Mutating a minibinder against interleukin-1

The target is an interleukin-1 from a member of the order Carnivora, and belongs to a family of inflammatory cytokines. The binder is a helical protein of 90 residues.

Target sequence: MSFLEDSSVKMESEDQEGDEPQCCSEDLDRSPLEPDMSLTSQSSPYSMNKPQTGEVSDLNQQVWILQDQTIVTVPRTDSVTPVTVTVVPCKYPEYLEQGRGIPIYMGIENPEMCLSCEDIGGQPTLQLKEEEILDLYNEVAPVEPFLFYHSKDGRTSTFESVAFPGWFIASSEIRHPLFLTSDLGGKNNVNFNLSINA

Starting binder sequence: QKSLSYSEISRKVEGLSPKGRLAFLKELLELIKRLRKKLKGTKEEPLLKRIENIVERFIKEVKKNPNYKSKRFARVYIFAYYRYGKIANQ

This is the structural model for those sequences.
Amino acid sequence: MSFLEDSSVKMESEDQEGDEPQCCSEDLDRSPLEPDMSLTSQSSPYSMNKPQTGEVSDLNQQVWILQDQTIVTVPRTDSVTPVTVTVVPCKYPEYLEQGRGIPIYMGIENPEMCLSCEDIGGQPTLQLKEEEILDLYNEVAPVEPFLFYHSKDGRTSTFESVAFPGWFIASSEIRHPLFLTSDLGGKNNVNFNLSINA
Amino acid sequence: QKSLSYSEISRKVEGLSPKGRLAFLKELLELIKRLRKKLKGTKEEPLLKRIENIVERFIKEVKKNPNYKSKRFARVYIFAYYRYGKIANQ
């Protein structure tokens, strides 16, 4: 379906009203939604010019690796290099549902890509898209297909799709791609250990 | 009830001609303005104003250079569609 086949109208709407939204990495009006993560910074000013990086494993010591443009889980060994995961918080949590975890963008380095949730064939599906995570962070509104509610209970984390509530990042068998599941009590694992580098 | 995926919207927007791209942005701007009117006085209005300003800038850029493209075109549309779809269809 094409958008707007009628293109005969020329409209110029140059609005120069004082626009408060800014595409800046230093956000002074941002409320602190990362209380525990910032404690190690000892009150240092934190710039969002750099995403947090780390590794993800499940509770059976399988780690996330990149294989053929997908993230799969494999046993951790000396010859395995876990993929470096990137994380930044959403700047606009007040426009998302409260009480479900901290809304974050998640991606990987080398190559730089971001996880997204999309409806494919009537099924919420986890995708890895060629996107720069800081571009999503700097957008003027939440980019919901790329957002996850990060909930932490002790050392374990879950990642729930903002776009598809009730659907979580999951792993199953060794070397199988990560996916989304709505079945939290089933065979699939939705619990991970996100280890953020200092 | 059925929402378009980010990939579907991105593909459709990416495939637009320069004329179609301008028309798409103008329709998006009109949608955002309608939403602002319906949501006047709510916490949503300032956010929609920011989006309105960005779409106006996109229209200006496309008029200067008809081959101007941005991944942000689809992002702004998906935000409006996912968050305000029911209101936008009234």
């Amino acid at each position: 379906m094409s958008f707007l086949e009628d293109s005969s109208v020329k409209m110029e709407s140059e609005d120069q009203e004082g626009d408060e939204p800014q595409c800046c990495s230093e956000d002074l009006d941002r409320s602190p939604l990362e209380p525990d993560m910032s404690l190690t910074s000892q009150s240092s000013p934190y710039s969002m010019n750099k995403p947090q990086t780390g590794e993800v494993s499940d509770l059976n010591q399988q780690v996330w690796i990149l294989q053929d443009q997908t993230i799969v889980t494999v046993p951790r060994t000396d010859s395995v290099t876990p993929v470096t995961v990137t994380v930044v918080p959403c700047k606009y949590p007040e426009y998302l549902e409260q009480g479900r975890g901290i809304p974050i963008y998640m991606g990987i380095e080398n190559p730089e890509m971001c996880l997204s949730c999309e409806d494919i064939g009537g099924q919420p599906t986890l995708q890895l898209k060629e996107e720069e995570i800081l571009d999503l962070y700097n957008e003027v509104a939440p980019v919901e297909p790329f957002l996850f509610y990060h909930s932490k209970d002790g050392r374990t984390s879950t990642f729930e799709s903002v776009a598809f509530p009730g659907w979580f990042i999951a792993s199953s068998e060794i070397r199988h791609p990560l996916f989304l599941t709505s079945d939290l009590g089933g065979k699939n694992n939705v619990n991970f250990n996100l280890s953020i580098n200092a | 009830q059925k929402s378009l995926s980010y990939s579907e919207i991105s593909r459709k927007v990416e495939g637009l001609s320069p004329k179609g791209r301008l028309a798409f942005l103008k329709e998006l701007l009109e949608l955002i303005k309608r939403l602002r009117k319906k949501l006047k006085g709510t916490k949503e209005e300032p956010l929609l104003k920011r989006i309105e300003n960005i779409v106006e800038r996109f229209i200006k850029e496309v008029k200067k250079n008809p081959n101007y493209k941005s991944k942000r075109f689809a992002r702004v549309y998906i935000f409006a569609y996912y968050r305000y779809g029911k209101i936008a269809n009234q």

The site combines nonpolar target residues, including Phe3, Tyr95 and the stretch from Val140 to Pro142, with charged ones such as Glu118, Lys129, Glu131 and Glu139. Every structure and binding outcome here is computed, not measured. All mutations are in the binder, and each variant is built on and compared with the best design so far.

S7I is predicted to be strongly deleterious. Binder Ser7, in the first helix, hydrogen bonds to target Glu118 and Lys129. Isoleucine only rests against Glu118, and although binder Tyr6 gains a backbone hydrogen bond to that residue, the serine's bonds are gone. A small hydroxyl probably suits this charged spot better than a branched hydrocarbon. Ser7 stays.

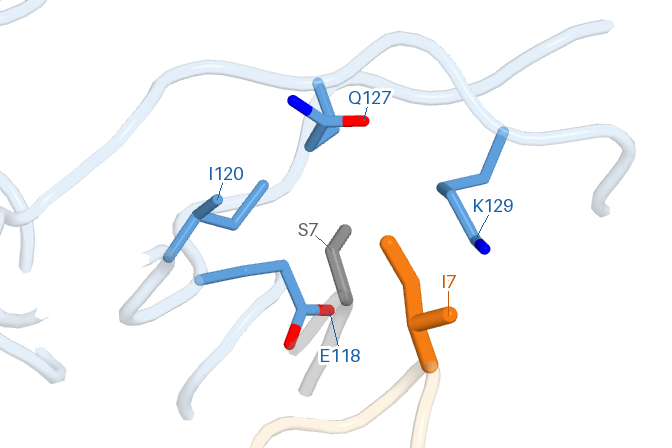
S7I beside target Glu118 and Lys129, with the old side chain in gray, the new one in orange and target residues in blue. In every panel, a dashed line is a polar contact in that particular model; the text follows the consensus of the predictions, so the two can differ.

K2R with S3R is predicted to be beneficial. Both lie in the binder's opening loop, where neither original residue holds a steady contact. Arg2 remains free, but Arg3 hydrogen bonds to the backbone of target Ala163, and the shifted pose brings binder Tyr82 onto target Pro145. Arginine's reach is a plausible explanation, though the two mutations are not tested separately. Both are carried forward.

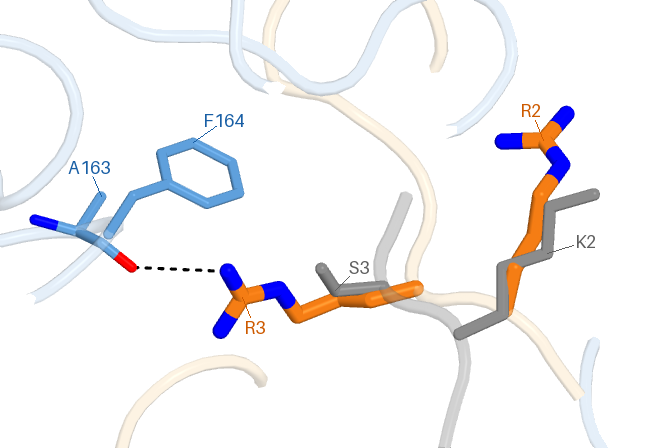
S3R and K2R near target Ala163 and Phe164, with the old binder laid onto the new pose.

The prediction for N53F is neutral. Binder Asn53, in the third helix, only grazes target Asp27, whereas phenylalanine packs against target Ser31. A ring meeting a small polar residue may offer little, and the mutation is not kept.

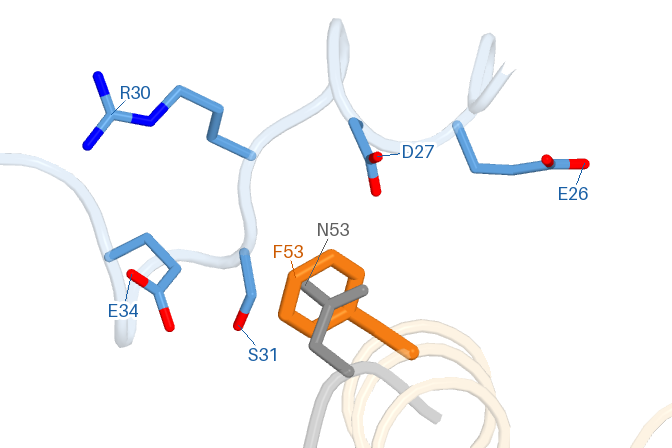
N53F among target Asp27, Arg30 and Ser31.

Y81V is predicted to be beneficial. Binder Tyr81, in the fourth helix, brushes target Asp6 and Ser7, and valine has no lasting contact at all. As the pose adjusts, binder Phe79 gains packing on target Glu139, Val140 and Val143, while binder Lys12 and Val13 leave target Phe3. The benefit seems indirect: removing a bulky ring may let the helix settle more closely. Val81 joins the best design so far.

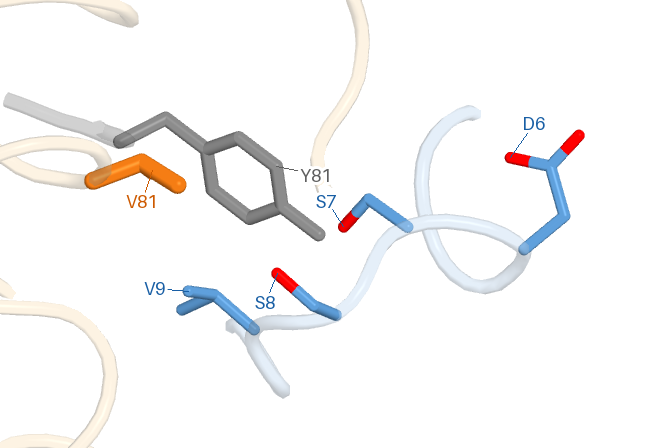
Y81V near target Asp6 and Ser7.

Combining E52I and K60R is predicted to be deleterious. Both sit in the third helix. Position 52 has no steady contact either way, and Arg60 loses the lysine's faint touch on target Asp27 and Leu28. The binder's first helix gains packing on target Phe3, but binder Ile51 leaves target Ala141 and binder Phe79 leaves target Val140. That appears to be a poor exchange, and the pair is dropped.

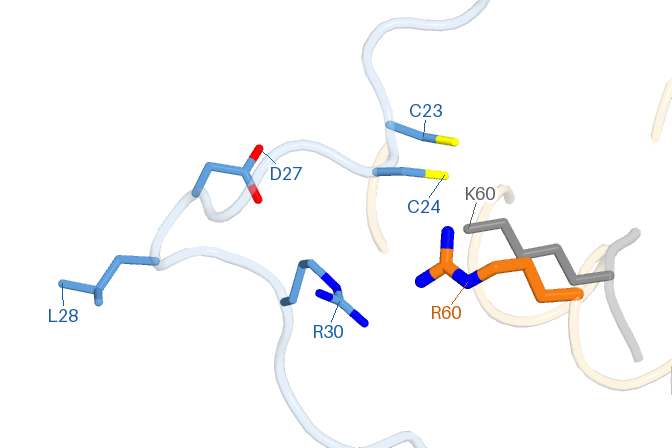
K60R near target Asp27 and Leu28.

Y6K with K49R is predicted to be strongly deleterious. Binder Tyr6 hydrogen bonds to target Glu131 and lays its ring against target Pro145 and Phe146. Lysine does neither, just skimming target Ala163, and the binder adopts a different pose. Position 49 has no steady contact before or after, so losing the tyrosine's combination of ring and hydroxyl is the likelier cause. Neither mutation is kept.

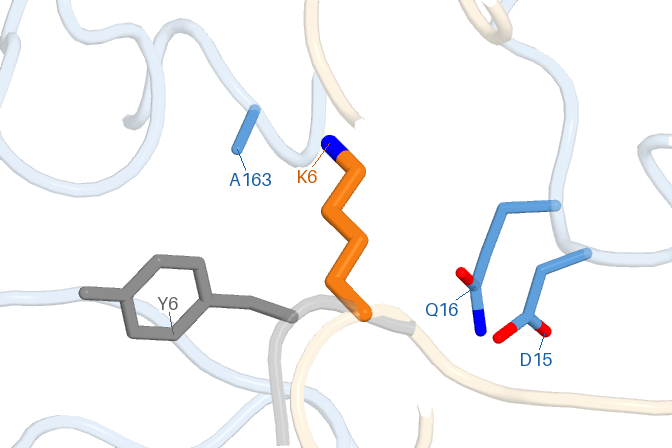
Y6K with target Asp15, Gln16 and Ala163, the old binder laid onto the new pose.

For R34K with I51F, the predicted effect is strongly deleterious. Position 34, in the second helix, holds no contact in either form. Binder Ile51 packs on target Ala141, and phenylalanine reaches target Val140 as well. However, binder Phe79 loses Val140, and binder Tyr6 loses target Pro145. The larger ring may crowd an already occupied patch, so a new contact need not be a net gain. The pair is discarded.

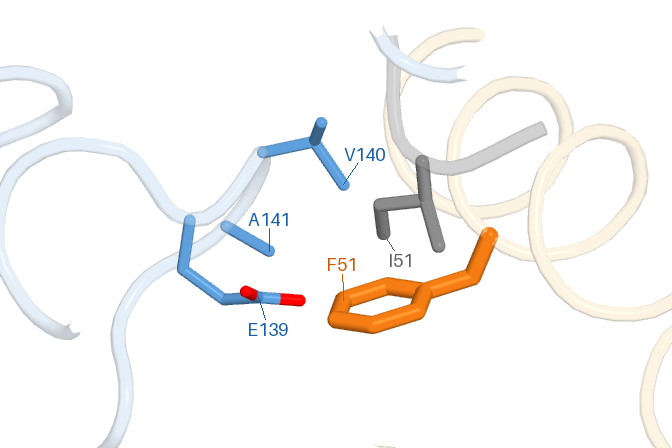
I51F against target Glu139, Val140 and Ala141.

E30K with R57E is predicted to be deleterious. Neither binder Glu30, in the second helix, nor Arg57, in the third, has a steady contact here. Lys30 gains none, Glu57 packs on target Leu33, and binder Tyr82 leaves target Glu144. A negative charge at position 57 may be unwelcome near this acidic target, but the contacts do not establish a cause. Both original residues remain.

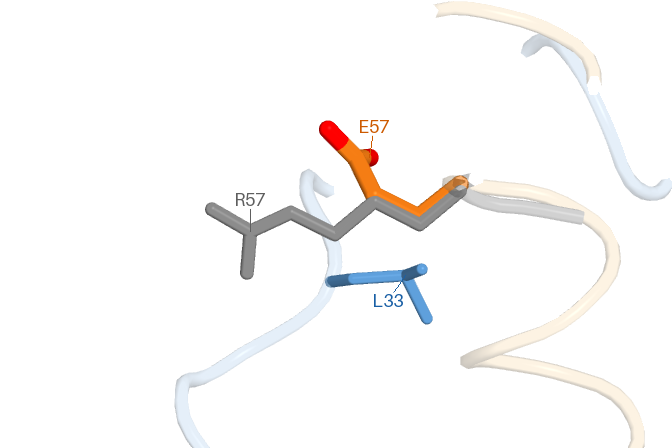
R57E beside target Leu33, with the old binder laid onto the new pose.

The pair E30Y and N53I is predicted to be deleterious. Neither position engages the target steadily, before or after. In the shifted pose, binder Ser5 loses its hydrogen bond to target Glu118 and binder Arg83 its packing on target Tyr95, despite gains around target Phe3. The added hydrophobic side chains find no partner and are not retained.

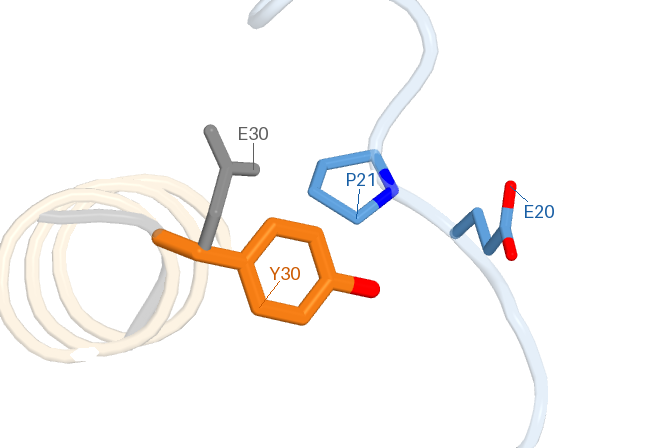
E30Y near target Glu20 and Pro21, with the old binder laid onto the new pose.

A deleterious effect is predicted for E27V with L31F, both in the second helix. Binder Glu27 lightly touches target Met1, Ser2 and Met11, while Val27 and both residues at position 31 lack steady contacts. Farther away, binder Phe79 loses target Glu139, Val140 and Val143, the packing that arrived with Y81V. That loss may explain the result, and the variant is set aside.

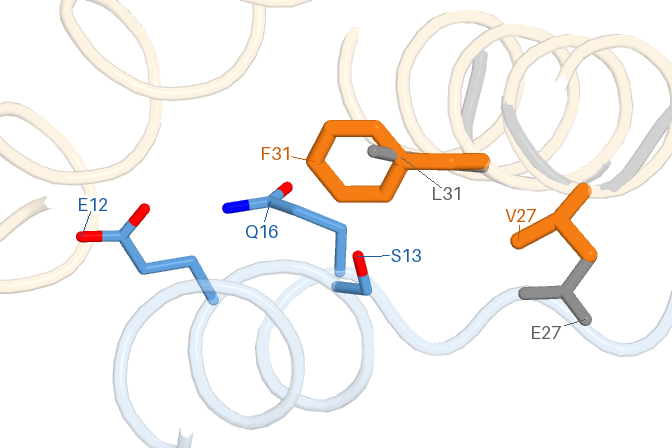
E27V and L31F with target Glu12, Ser13 and Gln16, the old binder laid onto the new pose.

F24M with R57N is predicted to be deleterious. Methionine preserves the packing of binder Phe24, in the second helix, on target Phe3, though a flexible chain may fit it less well than a ring. Position 57 has no steady contact in either form. Binder Ile51 also loses target Ala141, and binder Tyr82 loses target Glu144. The mutations' effects cannot be separated, and neither is kept.

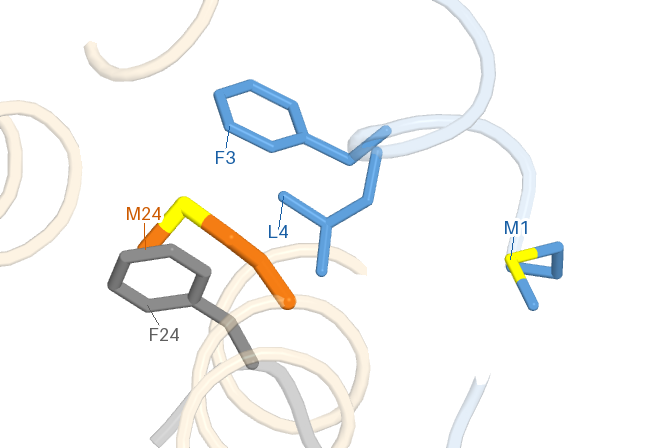
F24M beside target Met1, Phe3 and Leu4.

On its own, A23I is predicted to be deleterious. Neither side chain at this second-helix position holds a target contact, and binder Tyr6 even gains packing on target Glu118. The contacts do not explain the result. Ala23 stays.

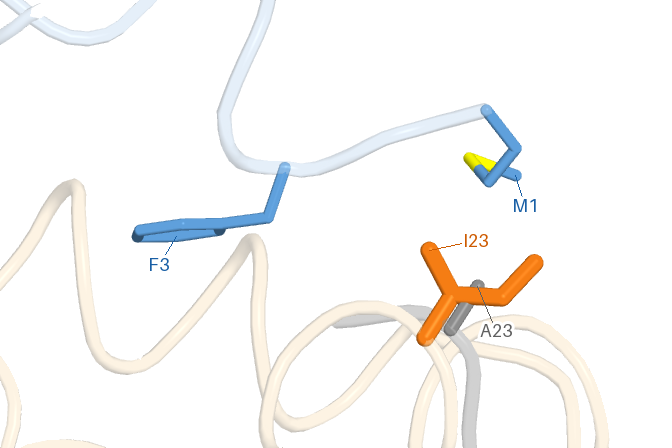
A23I near target Met1 and Phe3.

I54L with R83M is predicted to be deleterious. Leucine keeps the packing of binder Ile54 on target Val140. Binder Arg83, in the fourth helix, packs on target Tyr95 and hydrogen bonds to its backbone, and methionine, lacking a side-chain donor, keeps neither contact. Binder Phe79 also loses much of its packing. Removing the arginine is the more evident suspect, although it is not isolated. The pair is dropped.

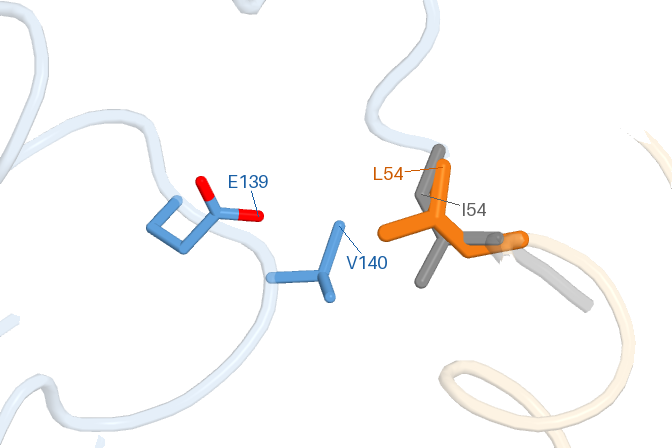
I54L beside target Glu139 and Val140, with the old binder laid onto the new pose.

G15K with P46E is predicted to be beneficial. Position 15, in the first helix, has no steady contact, and position 46, in the third, only grazes target Tyr95 before and after. Elsewhere, binder Lys43 gains packing on Tyr95, binder Arg75 adds a salt bridge to target Asp135, and binder Arg83 moves its packing to target Leu96. Glycine and proline often disfavor helices, so replacing them may steady the scaffold. Both mutations are carried forward.

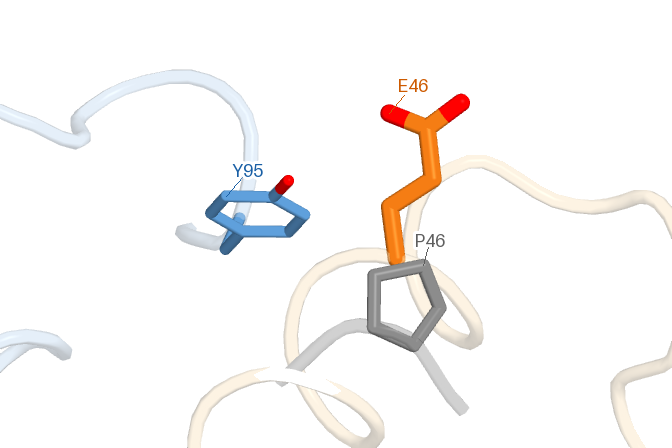
P46E next to target Tyr95.

The prediction for I54M with R75M is strongly deleterious. Binder Ile54 now packs on target Leu33 and Val140, whereas Met54 makes only glancing contact. Binder Arg75, in the fourth helix, forms salt bridges with target Glu131, Asp135 and Glu139, which uncharged Met75 exchanges for packing on target Ala141 and Val143. Binder Tyr6 and Lys71 also lose their bonds to Glu131. Disrupting this charged network probably matters, though position 54 may contribute. Neither mutation is retained.

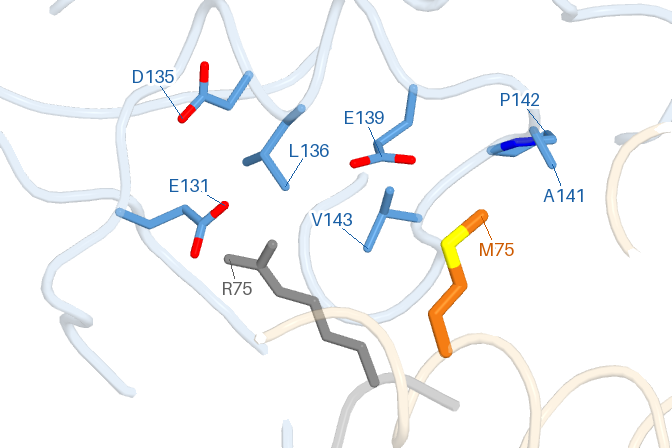
R75M among target Glu131, Asp135, Glu139, Ala141 and Val143.

L28I with Y77F is predicted to be deleterious. Position 28, in the second helix, has no steady contact either way. Binder Tyr77, in the fourth, packs on target Phe3, and phenylalanine adds target Leu4. Meanwhile, binder Tyr82 loses target Glu144 and Ala163. Extra packing near the target's N-terminus apparently does not compensate, and the pair is not kept.

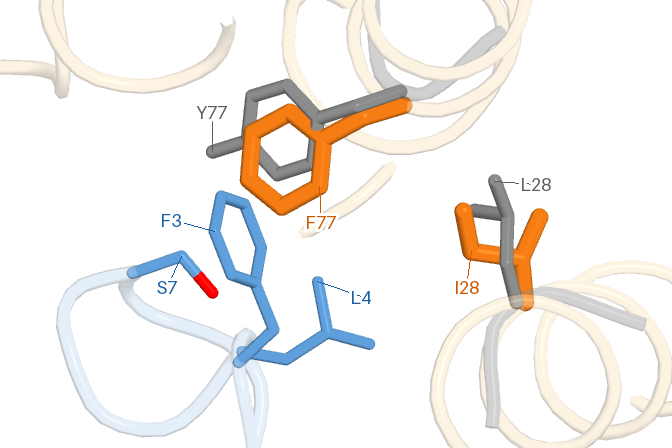
Y77F and L28I with target Phe3, Leu4 and Ser7.

The best design overall carries K2R, S3R, G15K, P46E and Y81V. It is predicted to bind far better than the starting design, and its interface is modelled with confidence.

Final binder sequence: QRRLSYSEISRKVEKLSPKGRLAFLKELLELIKRLRKKLKGTKEEELLKRIENIVERFIKEVKKNPNYKSKRFARVYIFAVYRYGKIANQ

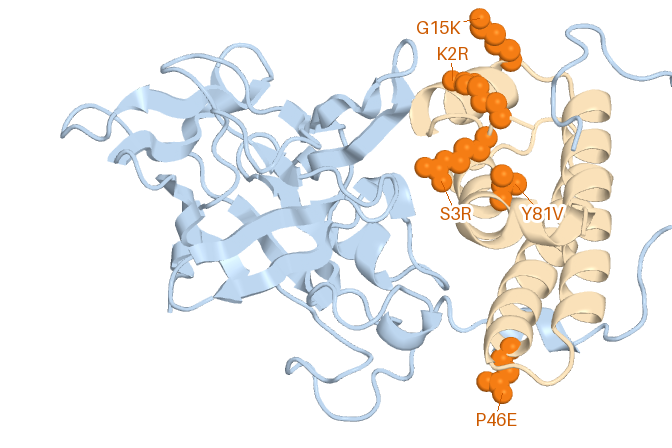
The final complex, with the target in pale blue, the binder in pale orange and side chains that differ from the start as orange spheres.

For this target, the predictions favor a binder with a small hydrogen-bonding residue at position 7, facing target Glu118 and Lys129, and a tyrosine at position 6, spanning target Glu131, Pro145 and Phe146. They favor positive side chains at binder positions 71, 72 and 75 against the target's acidic Glu131, Asp135 and Glu139, and arginines at positions 3 and 83 that reach the target backbone. Binder Leu47, Ile51, Ile54 and Phe79 supply fitted hydrophobic packing around target Val140 and Ala141, while binder Phe24 and Tyr77 cover target Phe3, and binder Tyr82 covers target Glu144 and Pro145. Much of this rests on modelled contacts and paired mutations, so individual contributions remain uncertain.

Around that core, the predictions favor valine over tyrosine at binder position 81, and helix-friendly residues at positions 15 and 46 taken together. They disfavor replacing polar anchors with nonpolar side chains, crowding position 51, adding hydrophobic bulk that finds no partner, and gaining contacts near target Phe3 at the expense of the stretch from target Glu139 to Pro145.